# Antibody Fv variants against a putative zinc ribbon domain-containing protein

Target sequence: MKCESCGMPMGKPEDYGAGKVGNKYCRYCTDPKGNLKSREEVRRGWAQFVMKTTGKSQEEAEKSIDAEMKRMPAWKS

Starting Fv: VH: QVQLVQSGAEVKKPGASVKVSCKAFGYTFTDYLMHWVRQAPGQGLEWVGWIDPDDGKTRYAQKFQGRVTMTRDTSISTAYMELSRLRSDDTAVYYCARLRIVGYYAPLSWGQGTMVTVSS VL: DIQMTQSPSSVSASVGDRVTIACQASQYVDKALNWYQQRPGKAPQLLIYAASYLESGVPSRFSGSGSGTDFTLTINSLQPEDFATYYCQQSYDLPLTFGGGTKLEIK

Predicted starting complex, target first:
Amino acid sequence: MKCESCGMPMGKPEDYGAGKVGNKYCRYCTDPKGNLKSREEVRRGWAQFVMKTTGKSQEEAEKSIDAEMKRMPAWKS
Amino acid sequence: QVQLVQSGAEVKKPGASVKVSCKAFGYTFTDYLMHWVRQAPGQGLEWVGWIDPDDGKTRYAQKFQGRVTMTRDTSISTAYMELSRLRSDDTAVYYCARLRIVGYYAPLSWGQGTMVTVSS
Amino acid sequence: DIQMTQSPSSVSASVGDRVTIACQASQYVDKALNWYQQRPGKAPQLLIYAASYLESGVPSRFSGSGSGTDFTLTINSLQPEDFATYYCQQSYDLPLTFGGGTKLEIK
């Protein structure tokens, strides 16, 4: 099962939001109660991972993530 | 399906330059970083740097700073890596590798490699 | 830089054996750990990403585990085509760094 917010595969309970198997969203895209974060919170958090891995600025990382978010069920227009 | 096709093997003398190409198929070339990684014969993998095909920005490993230049041509979906002032220990297979975003993880998808041999 | 240490550097095993390869990061990398297979004369190919998820088309005899600094790749029921060198790679921070490789030789 893949996170409907970021596309991350969820194969183990700890991958799901709040550890709840069957949640549509992963642990990174959800608050401690397992609810999907706002679009801007997800964008910022996801971009921070890209910044760390690539060394891009926040603006550059967010631009990359915007393309991916447009493809996700949670964020389609 | 994603495919990265690299230019053919090169034989160079010390002091020369080499430019390796990497043509991308099956995805939007400008959406993902292109990394370059090399492997000397019988050795492990060493990161050289990346280029962002969208705007042409680059990041190089400190070891290669001043000798490597990465460019791209978006009209033909091709990335390039040029290494100058070659020496014998630059003999290696040079790989392009596309960064893939999978949620909060970023694995690499590899080209077939280009052998660069530096010998007198 | 995050140093990646693999062990063993080589292993000989028979078809059908179970083989385990270890990878240690010098710093915390969460689950941002990839495994690649490199057959002789070929480019590396992604086997496992995010420490434990199989890339599409990878046989289920491959599995990965670990989080933080300690990771393992396991091959169950080793096959002749599994003769290759295996590399771990952290994607947590730049520079991207790889383990030294584990060469798997089949008896």
């Amino acid at each position: 099962m893949k996170c409907e917010s970021c596309g991350m595969p969820m194969g183990k309970p700890e991958d799901y939001g709040a550890g709840k198997v069957g949640n549509k969203y992963c642990r990174y895209c959800t608050d401690p109660k397992g609810n999907l974060k706002s679009r801007e919170e997800v964008r910022r958090g996801w971009a921070q991972f890209v910044m760390k891995t690539t060394g891009k600025s926040q603006e550059e990382a967010e631009k990359s993530i915007d393309a991916e978010m447009k493809r996700m069920p949670a964020w389609k227009s | 399906q994603v495919q990265l096709v690299q230019s053919g093997a090169e034989v160079k003398k010390p002091g020369a330059s080499v430019k390796v190409s990497c043509k991308a198929f099956g995805y939007t070339f400008t959406d993902y970083l292109m990394h370059w990684v090399r492997q000397a014969p019988g050795q492990g993998l060493e990161w050289v740097g990346w280029i962002d095909p969208d705007d042409g920005k680059t990041r190089y490993a400190q070891k290669f700073q001043g000798r490597v230049t990465m460019t791209r041509d978006t009209s033909i979906s091709t990335a390039y890596m040029e290494l100058s002032r070659l020496r014998s220990d630059d003999t290696a297979v040079y790989y392009c590798a596309r960064l893939r975003i999978v949620g909060y993880y970023a694995p690499l998808s590899w080209g077939q490699g280009t052998m660069v041999t530096v010998s007198s | 830089d995050i140093q990646m240490t693999q062990s063993p550097s080589s292993v000989s095993a028979s078809v059908g054996d179970r083989v385990t390869i270890a990878c240690q990061a010098s710093q915390y990398v969460d689950k941002a750990l990839n495994w690649y297979q490199q057959r002789p004369g070929k480019a590396p190919q992604l086997l496992i990403y995010a420490a434990s998820y199989l890339e599409s088309g990878v046989p289920s005899r491959f599995s990965g585990s670990g989080s933080g600094t300690d990771f393992t790749l396991t091959i169950n029921s080793l096959q002749p085509e599994d003769f290759a060198t295996y590399y771990c790679q952290q994607s947590y921070d730049l520079p991207l760094t790889f383990g030294g490789g584990t060469k798997l030789e089949i008896k």

The site combined a nonpolar patch (target Cys6, Tyr28, Trp46 and Phe49), the stretch from target Lys52 to Lys56, and an edge around target Pro9 and Asp15. Numbering is sequential along each chain, and binder residues are labelled heavy or light. All structures and binding effects here were predicted by computation, and none was measured. Each variant was built on the baseline, meaning the best design up to that point.

1. Light Asp93, which formed a salt bridge from CDR-L3 to target Lys52, was mutated to Arg. The mutation was predicted to benefit binding and was carried forward. The arginine packed against Lys52, bringing like charges together. Contact between the long side chains may have helped, but did not readily explain a gain at the cost of a salt bridge.

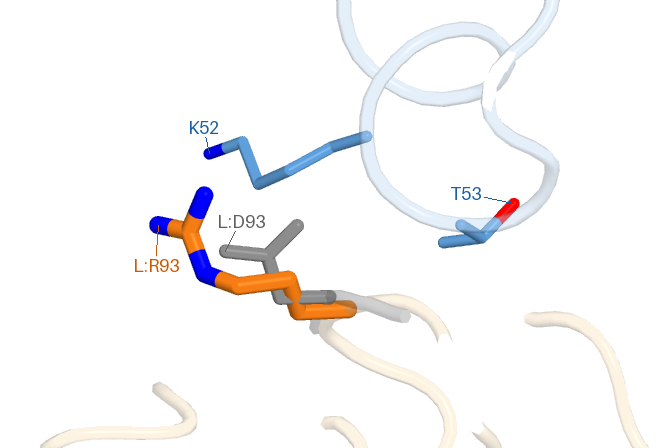
Light Asp93 to Arg, with the old side chain in gray, the new one in orange, and target Lys52 and Thr53 in blue. Only one of the repeated predictions is pictured each time, with dashes for its possible hydrogen bonds; the description keeps to bonds found in a majority of the models.

2. Heavy Arg59 to Gln was paired with light Tyr53 to Phe. The arginine had hydrogen-bonded to the backbone of target Gly55; the tyrosine had rested on target Pro9 and Gly11, hydrogen-bonding to Asp15 and the Gly11 backbone. Computed affinity decreased relative to the baseline. The glutamine made no lasting contact, while the phenylalanine lay along target Pro9 to Gly11 without hydrogen bonds. Polar losses at either position could have been responsible.

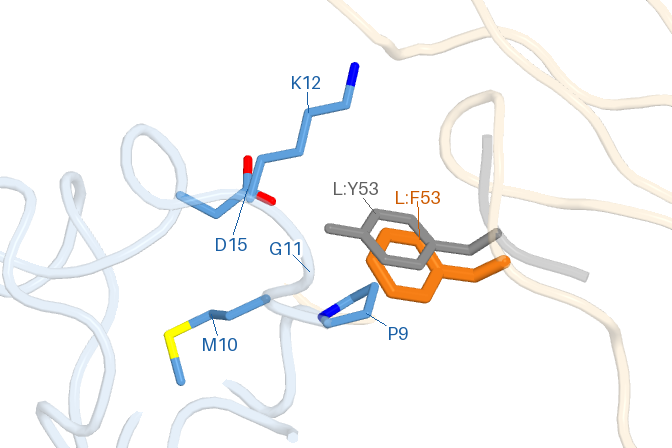
Light Tyr53 to Phe beside target Pro9, Met10, Gly11 and Asp15.

3. Heavy Asp31 to Trp came with light Leu94 to Gln. The aspartate had paired with target Arg71, and the leucine had covered target Thr53 and Thr54. Predicted affinity went down. The tryptophan reached target Lys63 and Ala67, but the glutamine kept only a backbone hydrogen bond to target Lys52, and heavy Trp50 lost hold of target Thr54 and Lys56. Poorer packing around the threonines was a plausible cause.

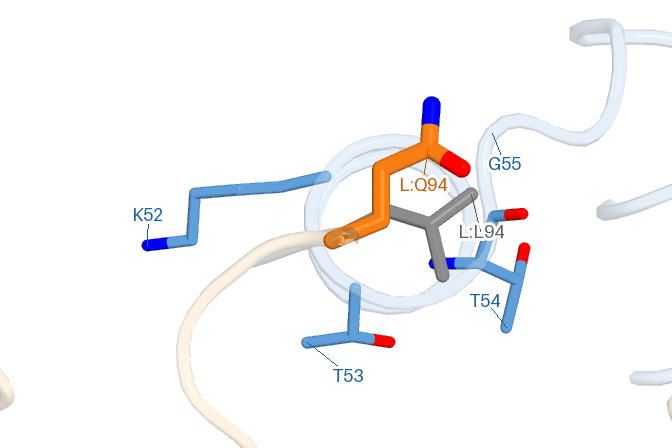
Light Leu94 to Gln beside target Lys52 through Gly55.

4. Light Asp30 to Val accompanied light Tyr53 to Lys. The aspartate had a salt bridge to target Arg27 and a hydrogen bond to Tyr28; the tyrosine touched target Pro9, Gly11 and Asp15. Affinity was estimated to be lower than the baseline's. The valine was disengaged, and the lysine paired with target Asp15, apparently too little to replace the lost ring packing and polar bonds.

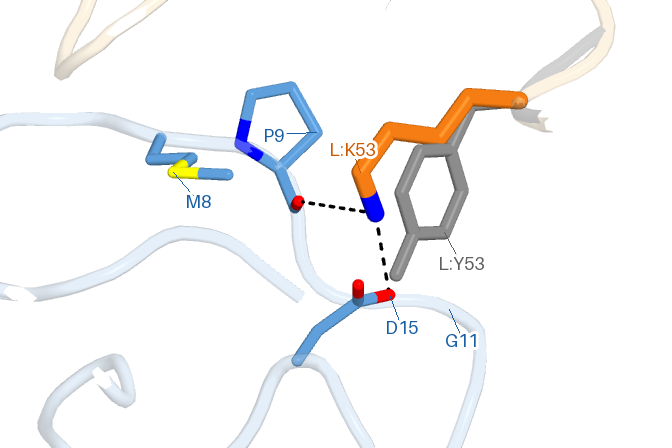
Light Tyr53 to Lys near target Pro9, Gly11 and Asp15, with the old binder overlaid on the new pose.

5. Heavy Leu33, in CDR-H1 against target Thr54, was mutated to Ile. In the model this appeared neutral for binding, and leucine stayed. The isoleucine touched target Thr54 and Lys56, suggesting that a similar nonpolar side chain could do the same job.

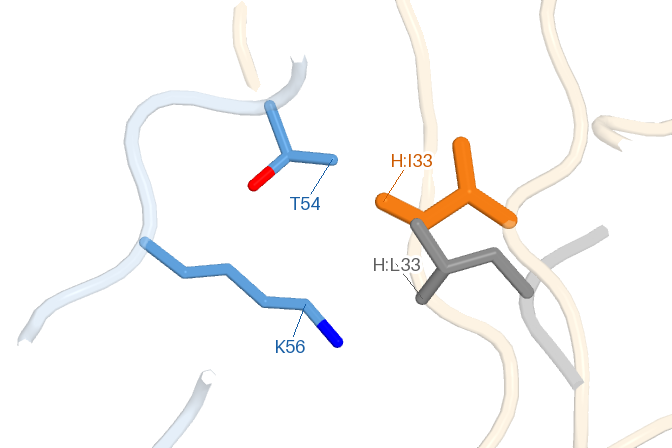
Heavy Leu33 to Ile beside target Thr54 and Lys56.

6. Heavy Leu33 to Arg and heavy Tyr105 to His replaced residues lying against target Thr54 and Met8, respectively. The prediction was reduced binding. The histidine still met Met8. The arginine hydrogen-bonded to the backbone of target Thr54 and Gly55, while heavy Trp50 lost its Thr54 contacts, so the longer side chain may have displaced a useful neighbour.

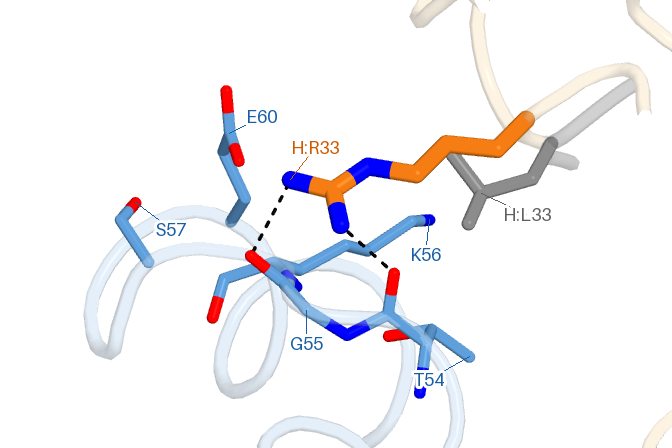
Heavy Leu33 to Arg near target Thr54, Gly55 and Lys56, with the old binder overlaid on the new pose.

7. Light Lys31 to Tyr was combined with light Tyr53 to Phe. The lysine had salt bridges to target Glu14 and Asp15, and the original tyrosine had hydrogen bonds to target Gly11 and Asp15. The pair was predicted to be neutral for binding and was not kept. Light Tyr31 leaned on target Arg27, and the phenylalanine covered target Pro9 to Gly11. New packing may have balanced the polar losses.

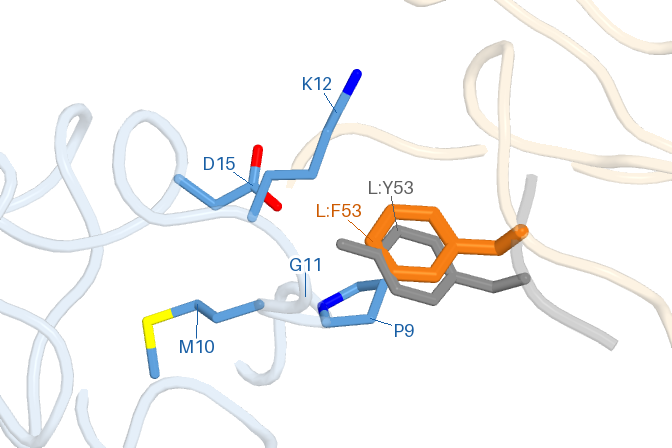
Light Tyr53 to Phe with target Pro9 through Lys12 and Asp15.

8. Heavy Gly103 to Arg was tried with light Asp30 to Leu. The glycine's backbone in CDR-H3 had hydrogen-bonded to target Cys6 and Trp46; the aspartate had held target Arg27 and Tyr28. Modelled affinity roughly matched the baseline, which stood. Those bonds disappeared, but the arginine lay against target Cys6, Tyr28, Gly45 and Trp46, and heavy Arg100 gained a salt bridge to target Glu68. These additions perhaps compensated.

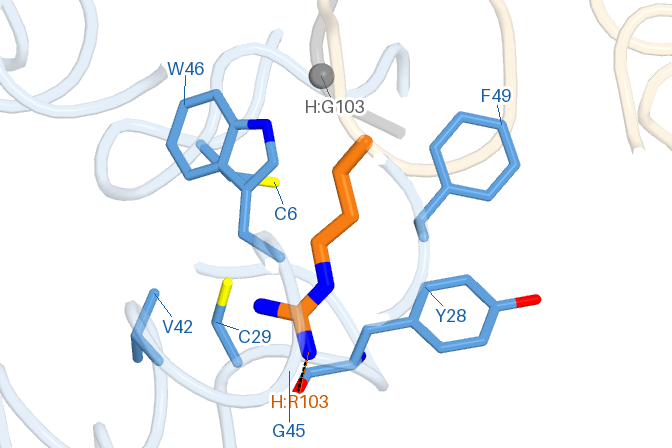
Heavy Gly103 to Arg among target Cys6, Tyr28, Gly45 and Trp46.

9. Light Lys31 to Tyr was paired with light Glu55 to Gln. The lysine had bridged to target Glu14 and Asp15, whereas the glutamate had no consistent target contact. Predicted affinity went up, and both mutations entered the baseline. The tyrosine packed against target Arg27, and the glutamine stayed out of contact. Heavy Ile101 gained packing with target Phe49 and Val50, and heavy Arg100 paired with target Glu68. CDR-H3 may have settled better, though neither mutation was tested alone.

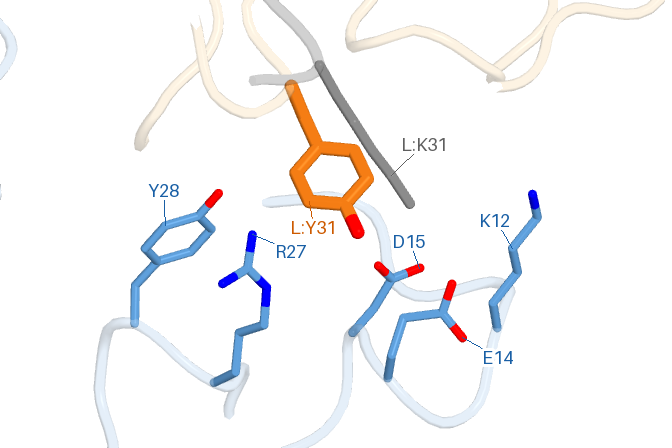
Light Lys31 to Tyr near target Glu14, Asp15 and Arg27.

10. Light Ser91, whose backbone hydrogen-bonded to target Thr53, was mutated to Ala. Estimated affinity was below the baseline's. The backbone bond survived, but packing was lost between light Asp30 and target Tyr28, and between light Ala32 and target Phe49. The serine hydroxyl may have helped position neighbouring CDR-L1.

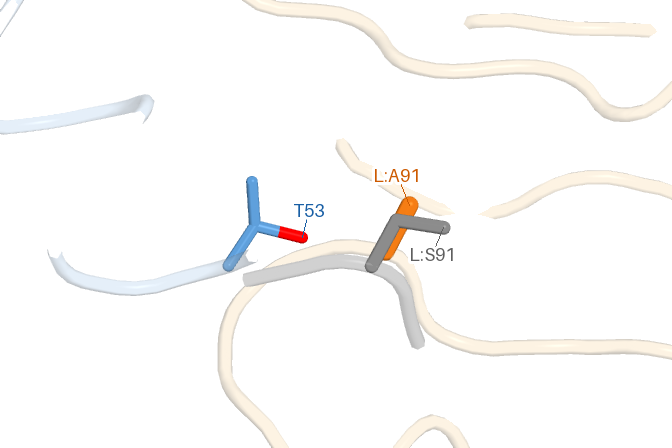
Light Ser91 to Ala beside target Thr53.

11. Light Tyr53 to Asn was combined with light Ser91 to Ala. The tyrosine had contacted target Pro9, Gly11 and Asp15, and the serine target Thr53. In the model, the pair appeared to compromise binding. The asparagine retained only the hydrogen bond to Gly11, and light Ala32 again left target Phe49. Because the alanine was unfavourable alone, the cost of removing the ring was uncertain.

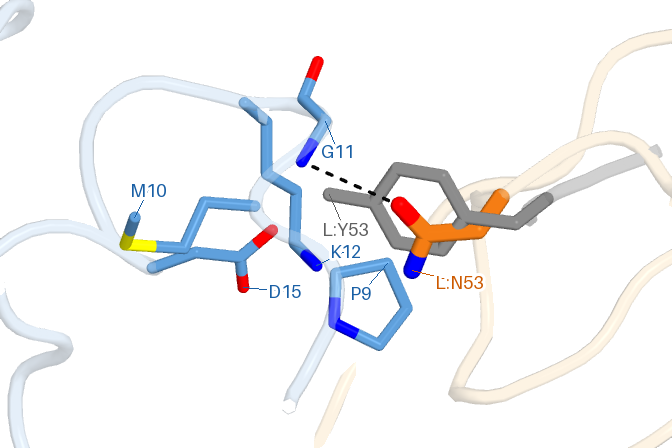
Light Tyr53 to Asn near target Pro9, Gly11 and Asp15.

12. Heavy Asp31 to Trp accompanied heavy Ile101 to Gln. The aspartate only grazed target Arg71, while the isoleucine sat against target Phe49, Val50 and Thr53. The prediction was weaker binding. Neither new residue held a contact, and heavy Gly103 lost its bond to target Cys6. A polar amide probably suited this largely nonpolar surface poorly, although the tryptophan may have contributed.

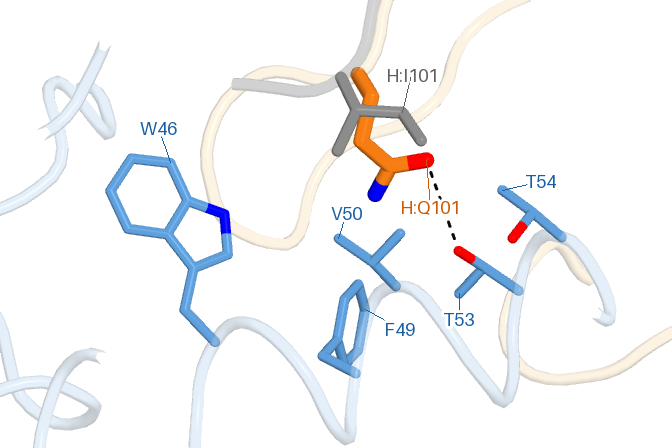
Heavy Ile101 to Gln near target Phe49, Val50 and Thr53.

13. Heavy Tyr105 to Gln came with light Tyr31 to Pro. The heavy tyrosine had touched target Met8 and Pro9, and the light one target Arg27. The pair was predicted to benefit binding and became the baseline. The glutamine kept contact with Met8, and the proline packed against target Tyr28 as light Asp30 released it. Proline may have stiffened CDR-L1 while offering the aromatic ring a compact nonpolar partner.

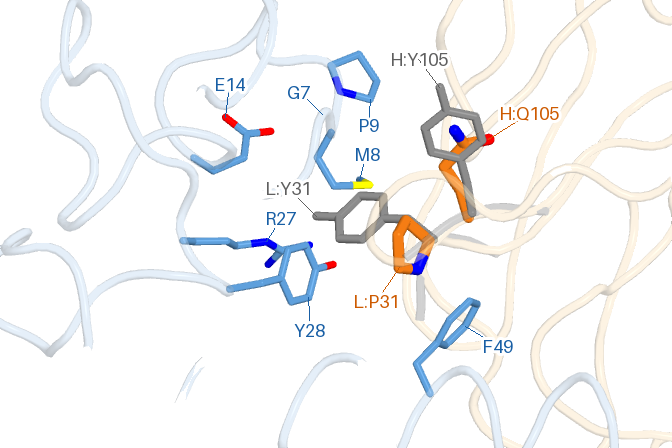
Heavy Tyr105 to Gln and light Tyr31 to Pro, with target Met8, Pro9, Arg27 and Tyr28.

14. Heavy Gly103, hydrogen-bonded through its backbone to target Cys6 and Trp46, was mutated to Phe. Computed affinity fell far below the baseline. The ring touched much of the nonpolar patch, but both bonds vanished, as did the one from heavy Tyr104 to target Trp46. Arginine had lost these too in variant 8 without a net penalty, so the rigid ring may have been harder to accommodate, though the surrounding sequence also differed.

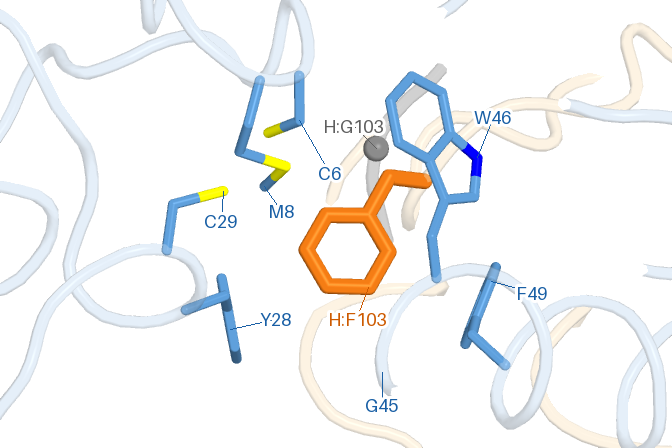
Heavy Gly103 to Phe among target Cys6, Tyr28, Trp46 and Phe49.

15. Heavy Leu33 to Ile and light Pro31 to Tyr replaced residues touching target Thr54 and Tyr28, respectively. Affinity was estimated to be lower than the baseline's. The isoleucine kept Thr54, the tyrosine met target Arg27 instead of Tyr28, and heavy Ile101 shifted from target Phe49, Val50 and Thr53 to Trp46. Since heavy Leu33 to Ile had earlier been neutral alone, losing the proline was the likelier cause.

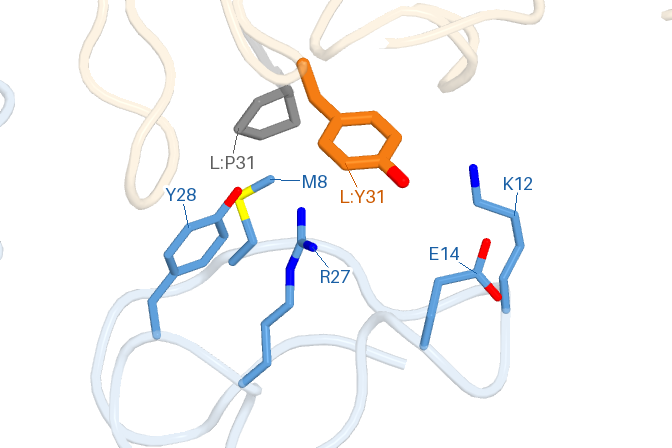
Light Pro31 to Tyr beside target Arg27 and Tyr28.

The best design was variant 13, predicted to bind far better than the starting Fv. It carried heavy Tyr105 to Gln, light Lys31 to Pro (by way of Tyr), light Glu55 to Gln and light Asp93 to Arg.

Final Fv: VH: QVQLVQSGAEVKKPGASVKVSCKAFGYTFTDYLMHWVRQAPGQGLEWVGWIDPDDGKTRYAQKFQGRVTMTRDTSISTAYMELSRLRSDDTAVYYCARLRIVGYQAPLSWGQGTMVTVSS VL: DIQMTQSPSSVSASVGDRVTIACQASQYVDPALNWYQQRPGKAPQLLIYAASYLQSGVPSRFSGSGSGTDFTLTINSLQPEDFATYYCQQSYRLPLTFGGGTKLEIK

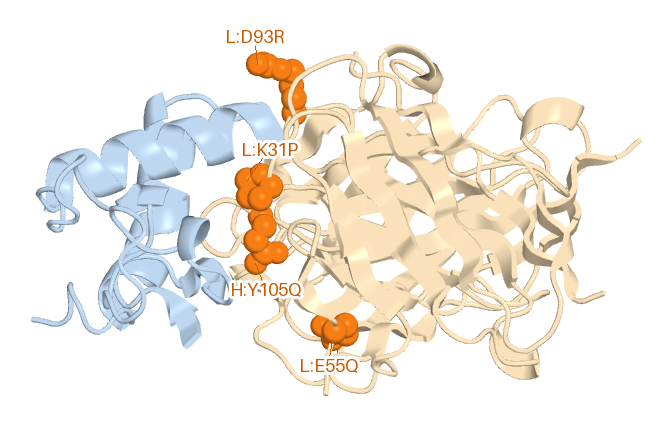
The final complex, with the target in pale blue, the binder in pale orange and side chains that differ from the start as orange spheres.

At the target's nonpolar patch, the predictions favoured a CDR-H3 with hydrophobic heavy Ile101 against target Phe49 and Val50, and heavy Gly103 free to make backbone hydrogen bonds. Aromatic heavy Tyr104, never mutated, spanned the patch. Around target Thr53 and Thr54, they favoured nonpolar cover from heavy Leu33 (or Ile), heavy Trp50 and light Leu94, with heavy Arg59 bonding to the adjacent backbone. Elsewhere the preferred design placed compact light Pro31 on target Tyr28, long light Arg93 along target Lys52, and the ring and hydroxyl of light Tyr53 at target Pro9 and Asp15. Heavy Gln105 and light Gln55 were supported only as members of pairs.

The predictions argued most directly against phenylalanine at heavy 103 and alanine at light 91. Paired mutations also suggested avoiding polar or charged replacements at heavy 33, heavy 101 and light 94. Keeping every salt bridge was unnecessary, as those from light 31 and light 93 were given up while predicted binding improved.